The target is an Fe2OG dioxygenase domain-containing protein.

Target sequence: MFSAEFAADLVSYLDTLGDSWWFNRKKINSIPTKGITECDYWFLGHNQMPMELRELLFHIAPKVEGAWLGEVLINRYEIGTGMPEHIDQAVYRYNMVIALNDNGDGITINGKFYQDVPGRATIFPIRSEPHEVPPVKNKRYVLIYLYE

Starting minibinder sequence: MRRRDRRRDRDRRRRERDIIVTLDELADVLEFLMEELGFSVSELLELLKDMFENGRVKIEVDDRIYTIYLKRRR

In silico complex, binder last:
Amino acid sequence: MFSAEFAADLVSYLDTLGDSWWFNRKKINSIPTKGITECDYWFLGHNQMPMELRELLFHIAPKVEGAWLGEVLINRYEIGTGMPEHIDQAVYRYNMVIALNDNGDGITINGKFYQDVPGRATIFPIRSEPHEVPPVKNKRYVLIYLYE
Amino acid sequence: MRRRDRRRDRDRRRRERDIIVTLDELADVLEFLMEELGFSVSELLELLKDMFENGRVKIEVDDRIYTIYLKRRR
Repeated sequence: MFSAEFAADLVSYLDTLGDSWWFNRKKINSIPTKGITECDYWFLGHNQMPMELRELLFHIAPKVEGAWLGEVLINRYEIGTGMPEHIDQAVYRYNMVIALNDNGDGITINGKFYQDVPGRATIFPIRSEPHEVPPVKNKRYVLIYLYE
Repeated sequence: MRRRDRRRDRDRRRRERDIIVTLDELADVLEFLMEELGFSVSELLELLKDMFENGRVKIEVDDRIYTIYLKRRR
């Protein structure tokens, strides 16, 4: 979907954004599947990111048949952090996750680990697919699109 | 930050083209610049900033200058 070169360029840009743009989340805001809610990641939301970035990312979003793009956001994981297994709880129908780094980290969906490939999109329905981010071994950025 | 020198001459007029895009067409333009012309994220963001601030942006492709205007819905 995105080229590896574009993903790397995006990471370079995101690295220039100071922490004042990001919101640090210490608890997941979703349904924990194993009773663990503690996490530590940084969130750059649709309404908080620089306007130019939001517009770029929104306009180049992949098309999803029968669905409309609702939001774009970015999660940042510092070394050793991740997200416990959960099911998303939102008004949207689909969660599309696009890895931006190729550092050996990834996402586990329904118990299967998918190692990051920069620019590769993984899409799954909201409210049905347990997923987690195992503790990352390297700083990791993920671009997320939410469709309704 | 970096400005290109603007030159007012007859050669410039022959090299310039005006392109008007809707918001729906903007995605195709951004994808083209990204995939075919190799624009970086920073270049795309600056282009979008200029377009939203000024209603237009100039790009250079193969010695031709394109002025891209964003058509707003009225």

All structures and binding effects described here are computed predictions, and none has been measured.

The first candidate puts glutamate in place of Ala27, in the binder's second helix. Predicted binding is essentially unchanged. Neither version is modelled in a reliable position on the target, so there are no contacts to compare, and the starting design remains the running best.

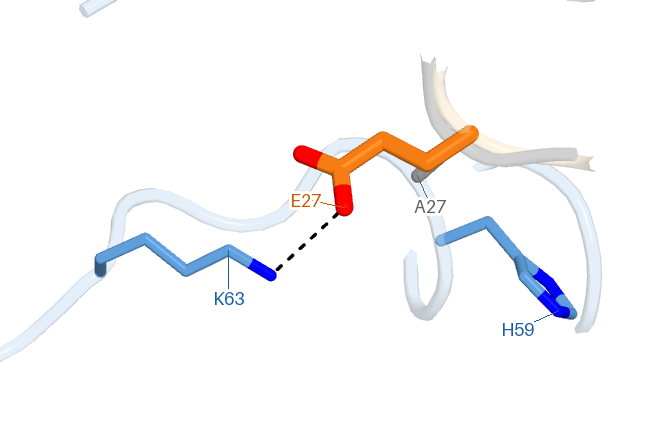
Glutamate in place of Ala27 is shown with target His59 and Lys63, with the old side chain gray, the new one orange and target residues blue. These views use one predicted model apiece and draw its polar contacts as dashes; a bond that most other predictions lack is treated as absent in the text.

The next candidate has phenylalanine in place of Leu26 in the second helix and isoleucine in place of Leu45 in the third. Predicted affinity stays about level. Both changes exchange one hydrophobic side chain for another, and the binder still finds no dependable placement. Neither is kept.

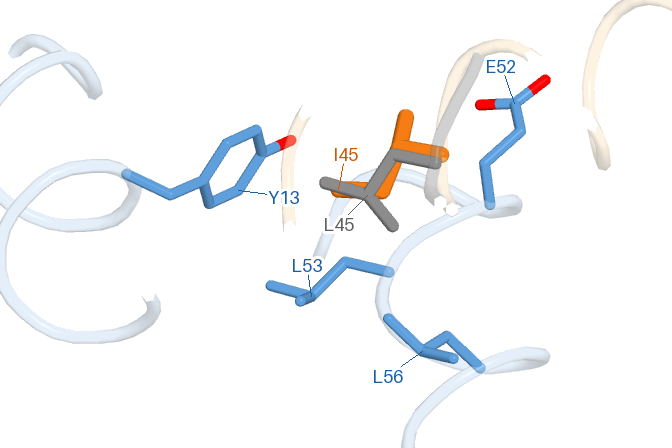
Isoleucine in place of Leu45 is shown with target Tyr13, Glu52, Leu53 and Leu56.

With serine in place of Ala27 and arginine in place of Glu31, predicted affinity rises sharply. The binder now takes up a defined position. Its Ser27 rests against target His59 and hydrogen-bonds to it, while Arg31 lies on target Ile60 and hydrogen-bonds to the backbone of His59 and Ala61. Arginine can donate bonds to carbonyl oxygens where glutamate cannot, which may outweigh the nearby positive charge of target Lys63. The changes share the credit, and this candidate becomes the running best.

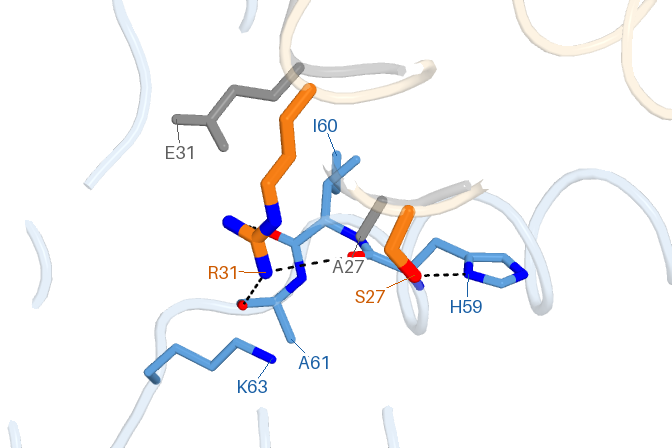
Arginine in place of Glu31 and serine in place of Ala27 are shown with target His59, Ile60, Ala61 and Lys63.

Asparagine in place of Ser27, together with isoleucine in place of Val41 in the third helix, reduces predicted binding. Asn27 bonds to the backbone of target His59, while Arg31 loses its bonds to the target backbone. Ile41 keeps valine's contacts with target Phe6, Asp9 and Tyr13 but trades Leu10 for Leu56, which binder Leu30 now also touches. The larger side chains may shift the binder enough to unseat the arginine. The running best stands.

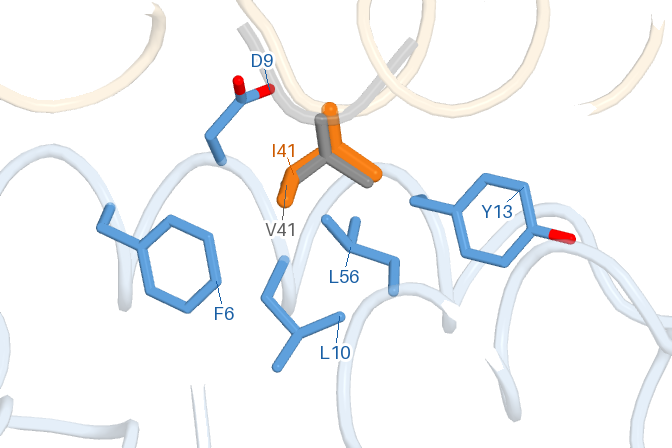
Isoleucine in place of Val41 is shown with target Phe6, Asp9, Leu10, Tyr13 and Leu56.

When the binder carries tryptophan in place of Arg31 and asparagine in place of Leu48, predicted affinity falls steeply. No reliable complex is modelled. Tryptophan is unlikely to reproduce arginine's backbone bonds, and asparagine is a short, polar substitute for a leucine that lies against target Glu52, Glu55 and Leu56. Either could be responsible, and both are dropped.

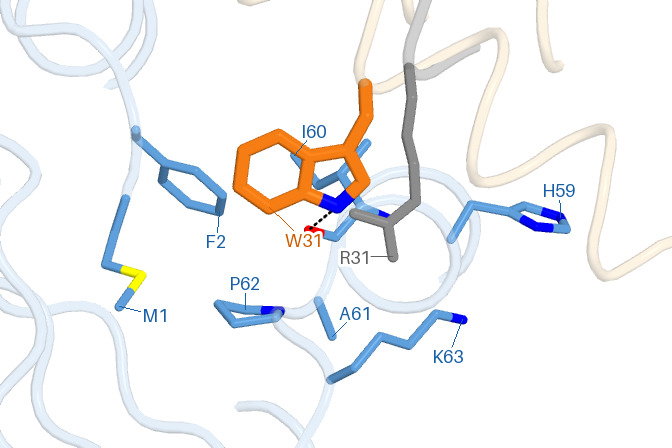
Tryptophan in place of Arg31 is shown with target Met1, Phe2 and the stretch from His59 to Lys63.

Another candidate combines arginine in place of Leu26 with phenylalanine in place of Arg31. Predicted binding is greatly reduced, and the placement becomes uncertain. In the running best, Leu26 leans on target His59 and Arg31 bonds to the target backbone. Phenylalanine's ring cannot donate those bonds, and an arginine elsewhere on the helix does not appear to compensate.

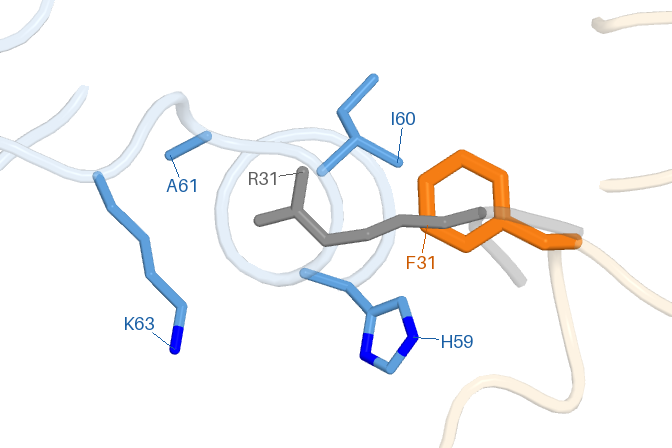
Phenylalanine in place of Arg31 is shown with target His59, Ile60, Ala61 and Lys63.

Glycine in place of Leu45 and glutamine in place of Leu48 bring a large fall in predicted affinity. In the running best, Leu45 sits among target Tyr13, Glu52, Leu53 and Leu56, with Leu48 alongside. This candidate has no trustworthy fit, plausibly because it strips nonpolar surface from the third helix. Glycine may also weaken the helix itself.

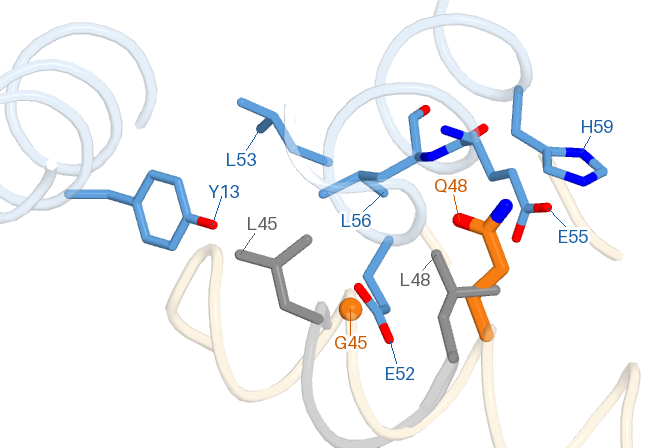
Glutamine in place of Leu48 and glycine in place of Leu45 are shown with target Tyr13, Glu52, Leu53, Glu55, Leu56 and His59.

With threonine in place of Ser27 and alanine in place of Leu45, predicted binding is reduced. Thr27 keeps the hydrogen bond to target His59 but is no longer snug against it, and Arg31 loses its bond to that residue's backbone. Ala45 reaches only target Glu52, giving up Tyr13, Leu53 and Leu56. Alanine is probably too short for this hydrophobic patch, though threonine may contribute to the loss. The running best is retained.

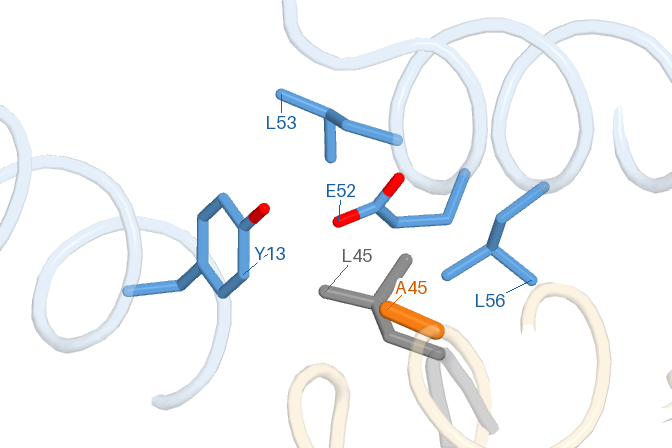
Alanine in place of Leu45 is shown with target Tyr13, Glu52, Leu53 and Leu56.

Predicted affinity falls with histidine in place of Ser27 and isoleucine in place of Ser40, a binder loop residue. Ile40 settles against target Asp9, which serine only grazes. His27 spreads over target His59, Ile60 and Lys63 and takes over the backbone bonds to His59 and Ala61. Arg31 turns toward target Met1 and Phe2, and binder Leu30 moves from His59 to Ile60. The new contacts seem not to repay displacing the arginine, and the candidate is set aside.

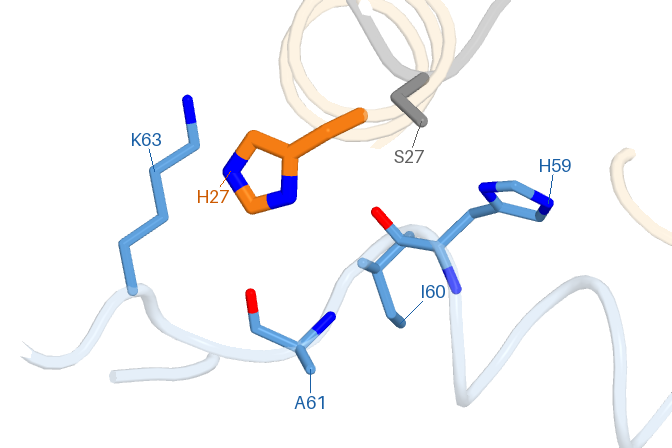
Histidine in place of Ser27 is shown with target His59, Ile60, Ala61 and Lys63.

A candidate with phenylalanine in place of Leu26 and glutamine in place of Leu44 shows much reduced predicted binding. The original leucines touch target His59 and Leu56, respectively, whereas the new design cannot be placed reliably. A polar amide may be a poor partner for target Leu56, but the bulkier ring at binder position 26 could matter too.

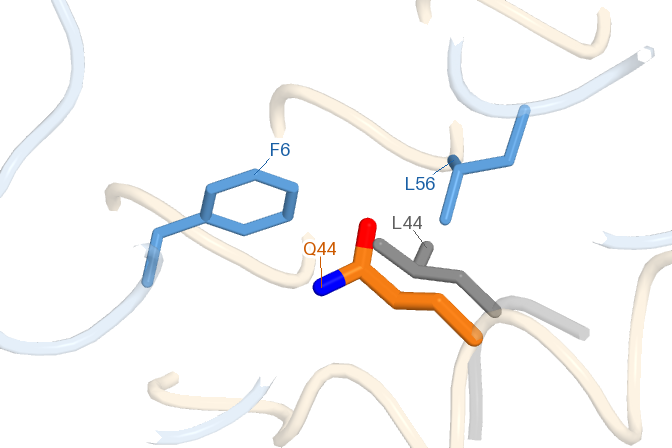
Glutamine in place of Leu44 is shown with target Phe6 and Leu56.

Given alanine in place of Leu26 and leucine in place of Arg31, the binder's predicted affinity falls. Ala26 hardly reaches target His59. Leu31 keeps the contact with target Ile60 and removes the like charge near Lys63, but cannot make arginine's hydrogen bonds. Binder Ser27 gains a bond to the His59 backbone, while Met34 loses touch with Ile60. A nonpolar residue at position 31 can thus preserve a defined complex, though this pair does not displace the running best.

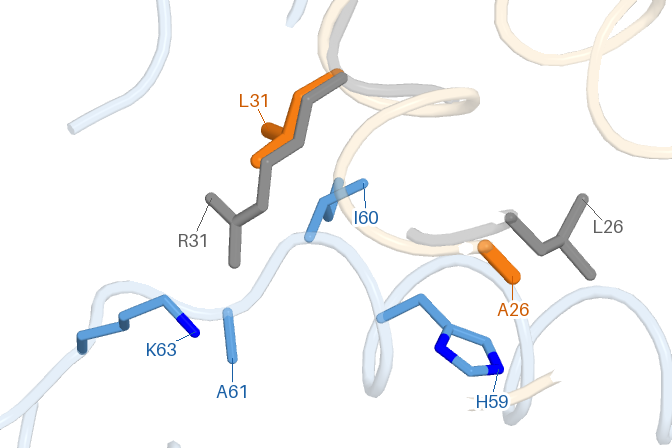
Leucine in place of Arg31 and alanine in place of Leu26 are shown with target His59, Ile60, Ala61 and Lys63.

Isoleucine in place of Arg31 and glutamine in place of Leu45 reduce predicted binding severely. No dependable arrangement emerges. The likely reason is that both helices suffer at once: the second loses its bonds to the backbone of target His59 and Ala61, and the third offers a polar group to Tyr13, Leu53 and Leu56.

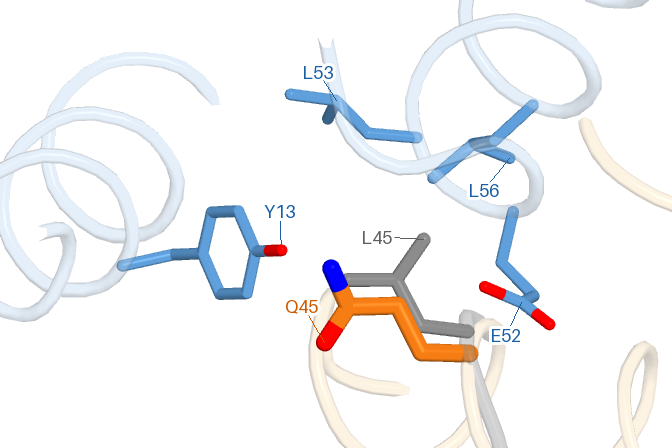
Glutamine in place of Leu45, overlaid on the earlier design's pose, is shown with target Tyr13, Glu52, Leu53 and Leu56.

With phenylalanine in place of Leu30 and serine in place of Leu44, predicted affinity drops a long way. The leucines lie against target His59 and Leu56, respectively, and the candidate lacks a well-defined position. A rigid ring may crowd the first site, while serine may leave the second poorly covered. Their effects cannot be separated.

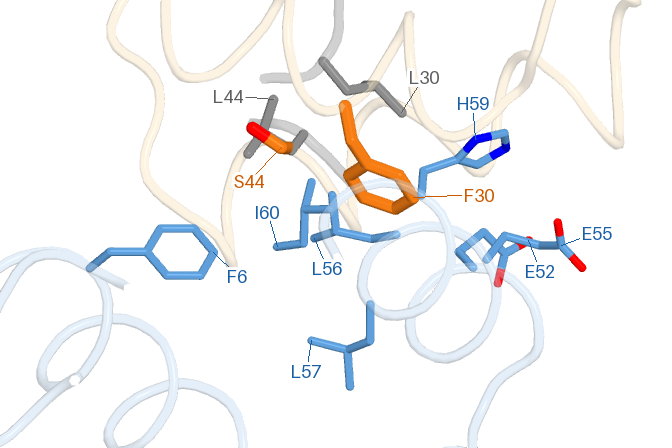
Phenylalanine in place of Leu30 and serine in place of Leu44, overlaid on the earlier design's pose, are shown with target residues including Phe6, Leu56, His59 and Ile60.

The next candidate has phenylalanine in place of both Leu45 and Leu48. Predicted binding is heavily reduced, with no reliable fit to the target. Hydrophobic character alone is apparently not enough: neighboring aromatic rings may be too bulky for the surface the leucines cover around target Glu52 and Leu56. The running best is still the design with Ser27 and Arg31.

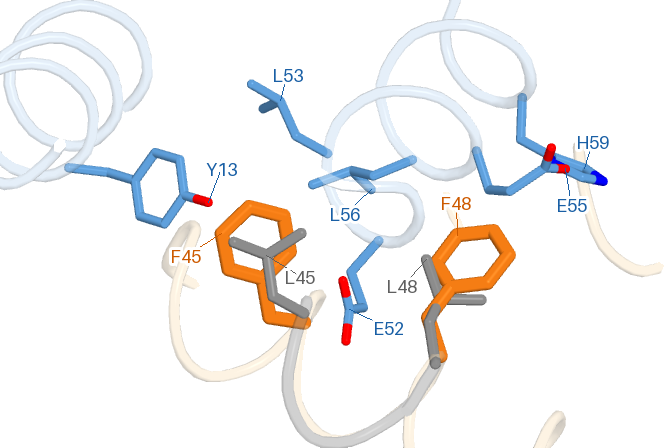
Phenylalanines in place of Leu45 and Leu48 are shown with target Tyr13, Glu52, Leu53, Glu55, Leu56 and His59.

With valine in place of Leu48 as the only change, predicted binding is improved. Valine keeps the contacts with target Glu52 and Leu56 and lets go of Glu55. On the second helix, Leu23 now meets target His59, and Ser27 adds a bond to its backbone. A shorter side chain that stays nonpolar may let both helices seat better. This candidate becomes the running best.

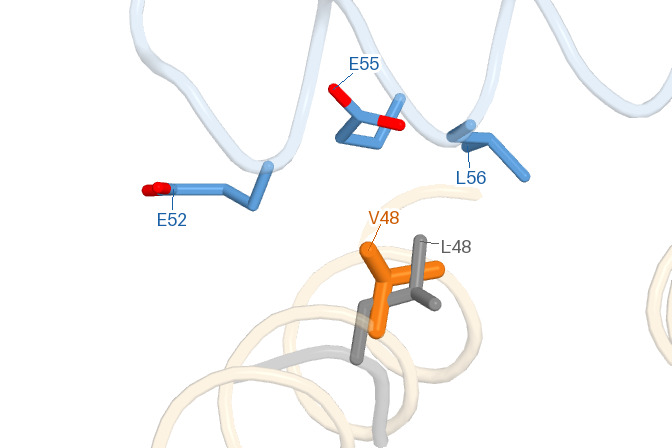
Valine in place of Leu48 is shown with target Glu52, Glu55 and Leu56.

Leucine in place of Ser27, along with methionine in place of Phe52 in the third helix, sends predicted affinity sharply down. The binder's placement is no longer clear. Leucine has no hydroxyl to maintain serine's bonds to target His59, and methionine replaces a ring that rests on target Met51 and Glu55. This pair alone does not show which matters more, and it is not kept.

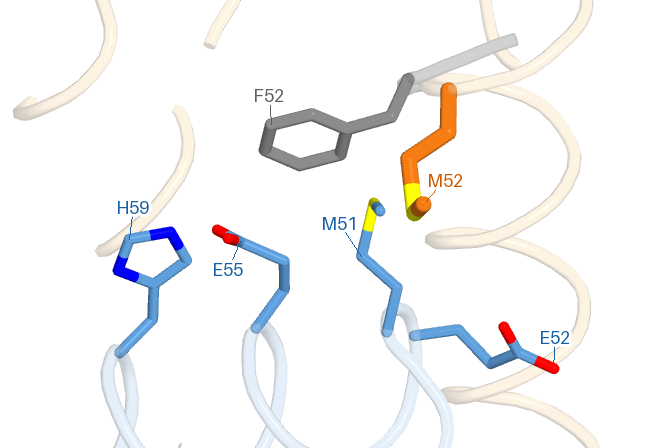
Methionine in place of Phe52 is shown with target Met51, Glu52, Glu55 and His59.

For isoleucine in place of Leu26 and methionine in place of Leu45, predicted binding is reduced. Ile26 still touches target His59, although binder Leu23 no longer does. Met45 holds on to target Tyr13, Glu52 and Leu53 but misses Leu56. Leucine's branched tip may suit that patch better than methionine's unbranched chain, though the change at position 26 could share the blame. The running best holds.

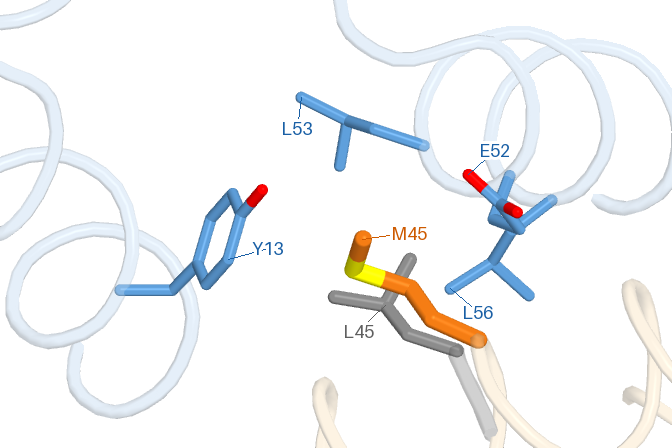
Methionine in place of Leu45 is shown with target Tyr13, Glu52, Leu53 and Leu56.

A candidate bearing glutamine in place of Leu26 and asparagine in place of Leu45 has far lower predicted affinity. It yields no credible complex. Amides replace the nonpolar contacts with target His59 and the patch around Tyr13 and Leu56, and burying such groups without hydrogen-bond partners is probably costly.

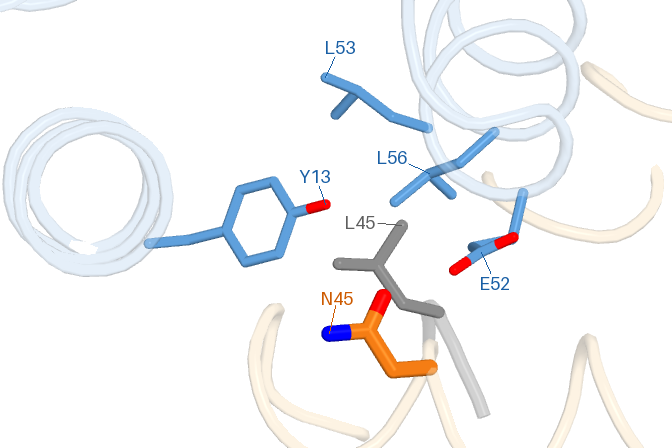
Asparagine in place of Leu45, overlaid on the earlier design's pose, is shown with target Tyr13, Glu52, Leu53 and Leu56.

With methionine in place of both Leu30 and Phe52, predicted affinity rises. Met30 stays against target His59, and binder Met52 keeps target Met51 while exchanging Glu55 for Glu52. Arg31 gains contact with target Lys63, but Leu23 leaves His59 and Ser27 loses its backbone bond. These shifts do not clearly explain the gain, which neither methionine can claim alone. Since Met52 is tolerated here, Leu27 is the likelier cause of their earlier joint loss. This candidate becomes the running best.

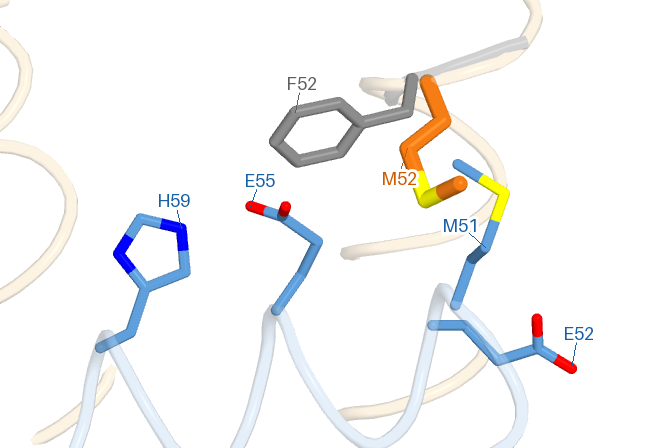
Methionine in place of Phe52 is shown with target Met51, Glu52, Glu55 and His59.

That design is the best overall, carrying Ser27, Met30, Arg31, Val48 and Met52. Its predicted binding is greatly improved over the start, and its interface is modelled with confidence.

Final sequence: MRRRDRRRDRDRRRRERDIIVTLDELSDVMRFLMEELGFSVSELLELVKDMMENGRVKIEVDDRIYTIYLKRRR

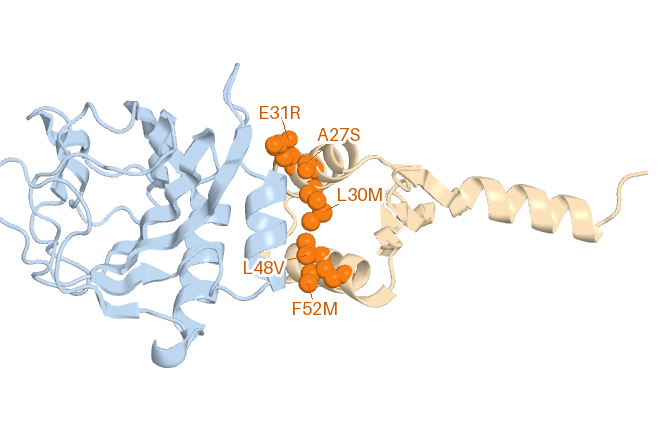
The whole final complex is shown with the target pale blue, the binder pale orange and the side chains that differ from the start as orange spheres.

The predictions favor a binder with polar anchors on its second helix and a largely nonpolar face on its third. On the second helix, they favor a small hydrogen-bonding residue, Ser27, at target His59, with Arg31 reaching the backbone of His59 and Ala61 despite neighboring Lys63. Binder Leu26 and Met30 add nonpolar contact with His59, and Met34 covers target Phe2, Phe6 and Ile60.

On the third helix, aliphatic side chains of modest size are favored. Val41 sits among target Phe6, Asp9, Leu10 and Tyr13, with a backbone hydrogen bond to Asp9. Leu44 meets target Phe6 and Leu56, and Leu45 meets Tyr13, Glu52 and Leu56. Val48, the only change shown to improve predicted binding by itself, lies against target Glu52, Glu55 and Leu56 in the final model. Binder Lys49 touches target Glu52, and binder Met52 touches both that residue and Met51.

The predictions argue against enlarging Ser27, replacing Arg31 with a hydrophobic residue, or giving up Leu26. They also disfavor polar residues at binder positions 44, 45 and 48, very small ones at 45, and aromatic rings at 30, 45 and 48. These warnings all come from paired changes, so they are firmer for the combinations tried than for any single position.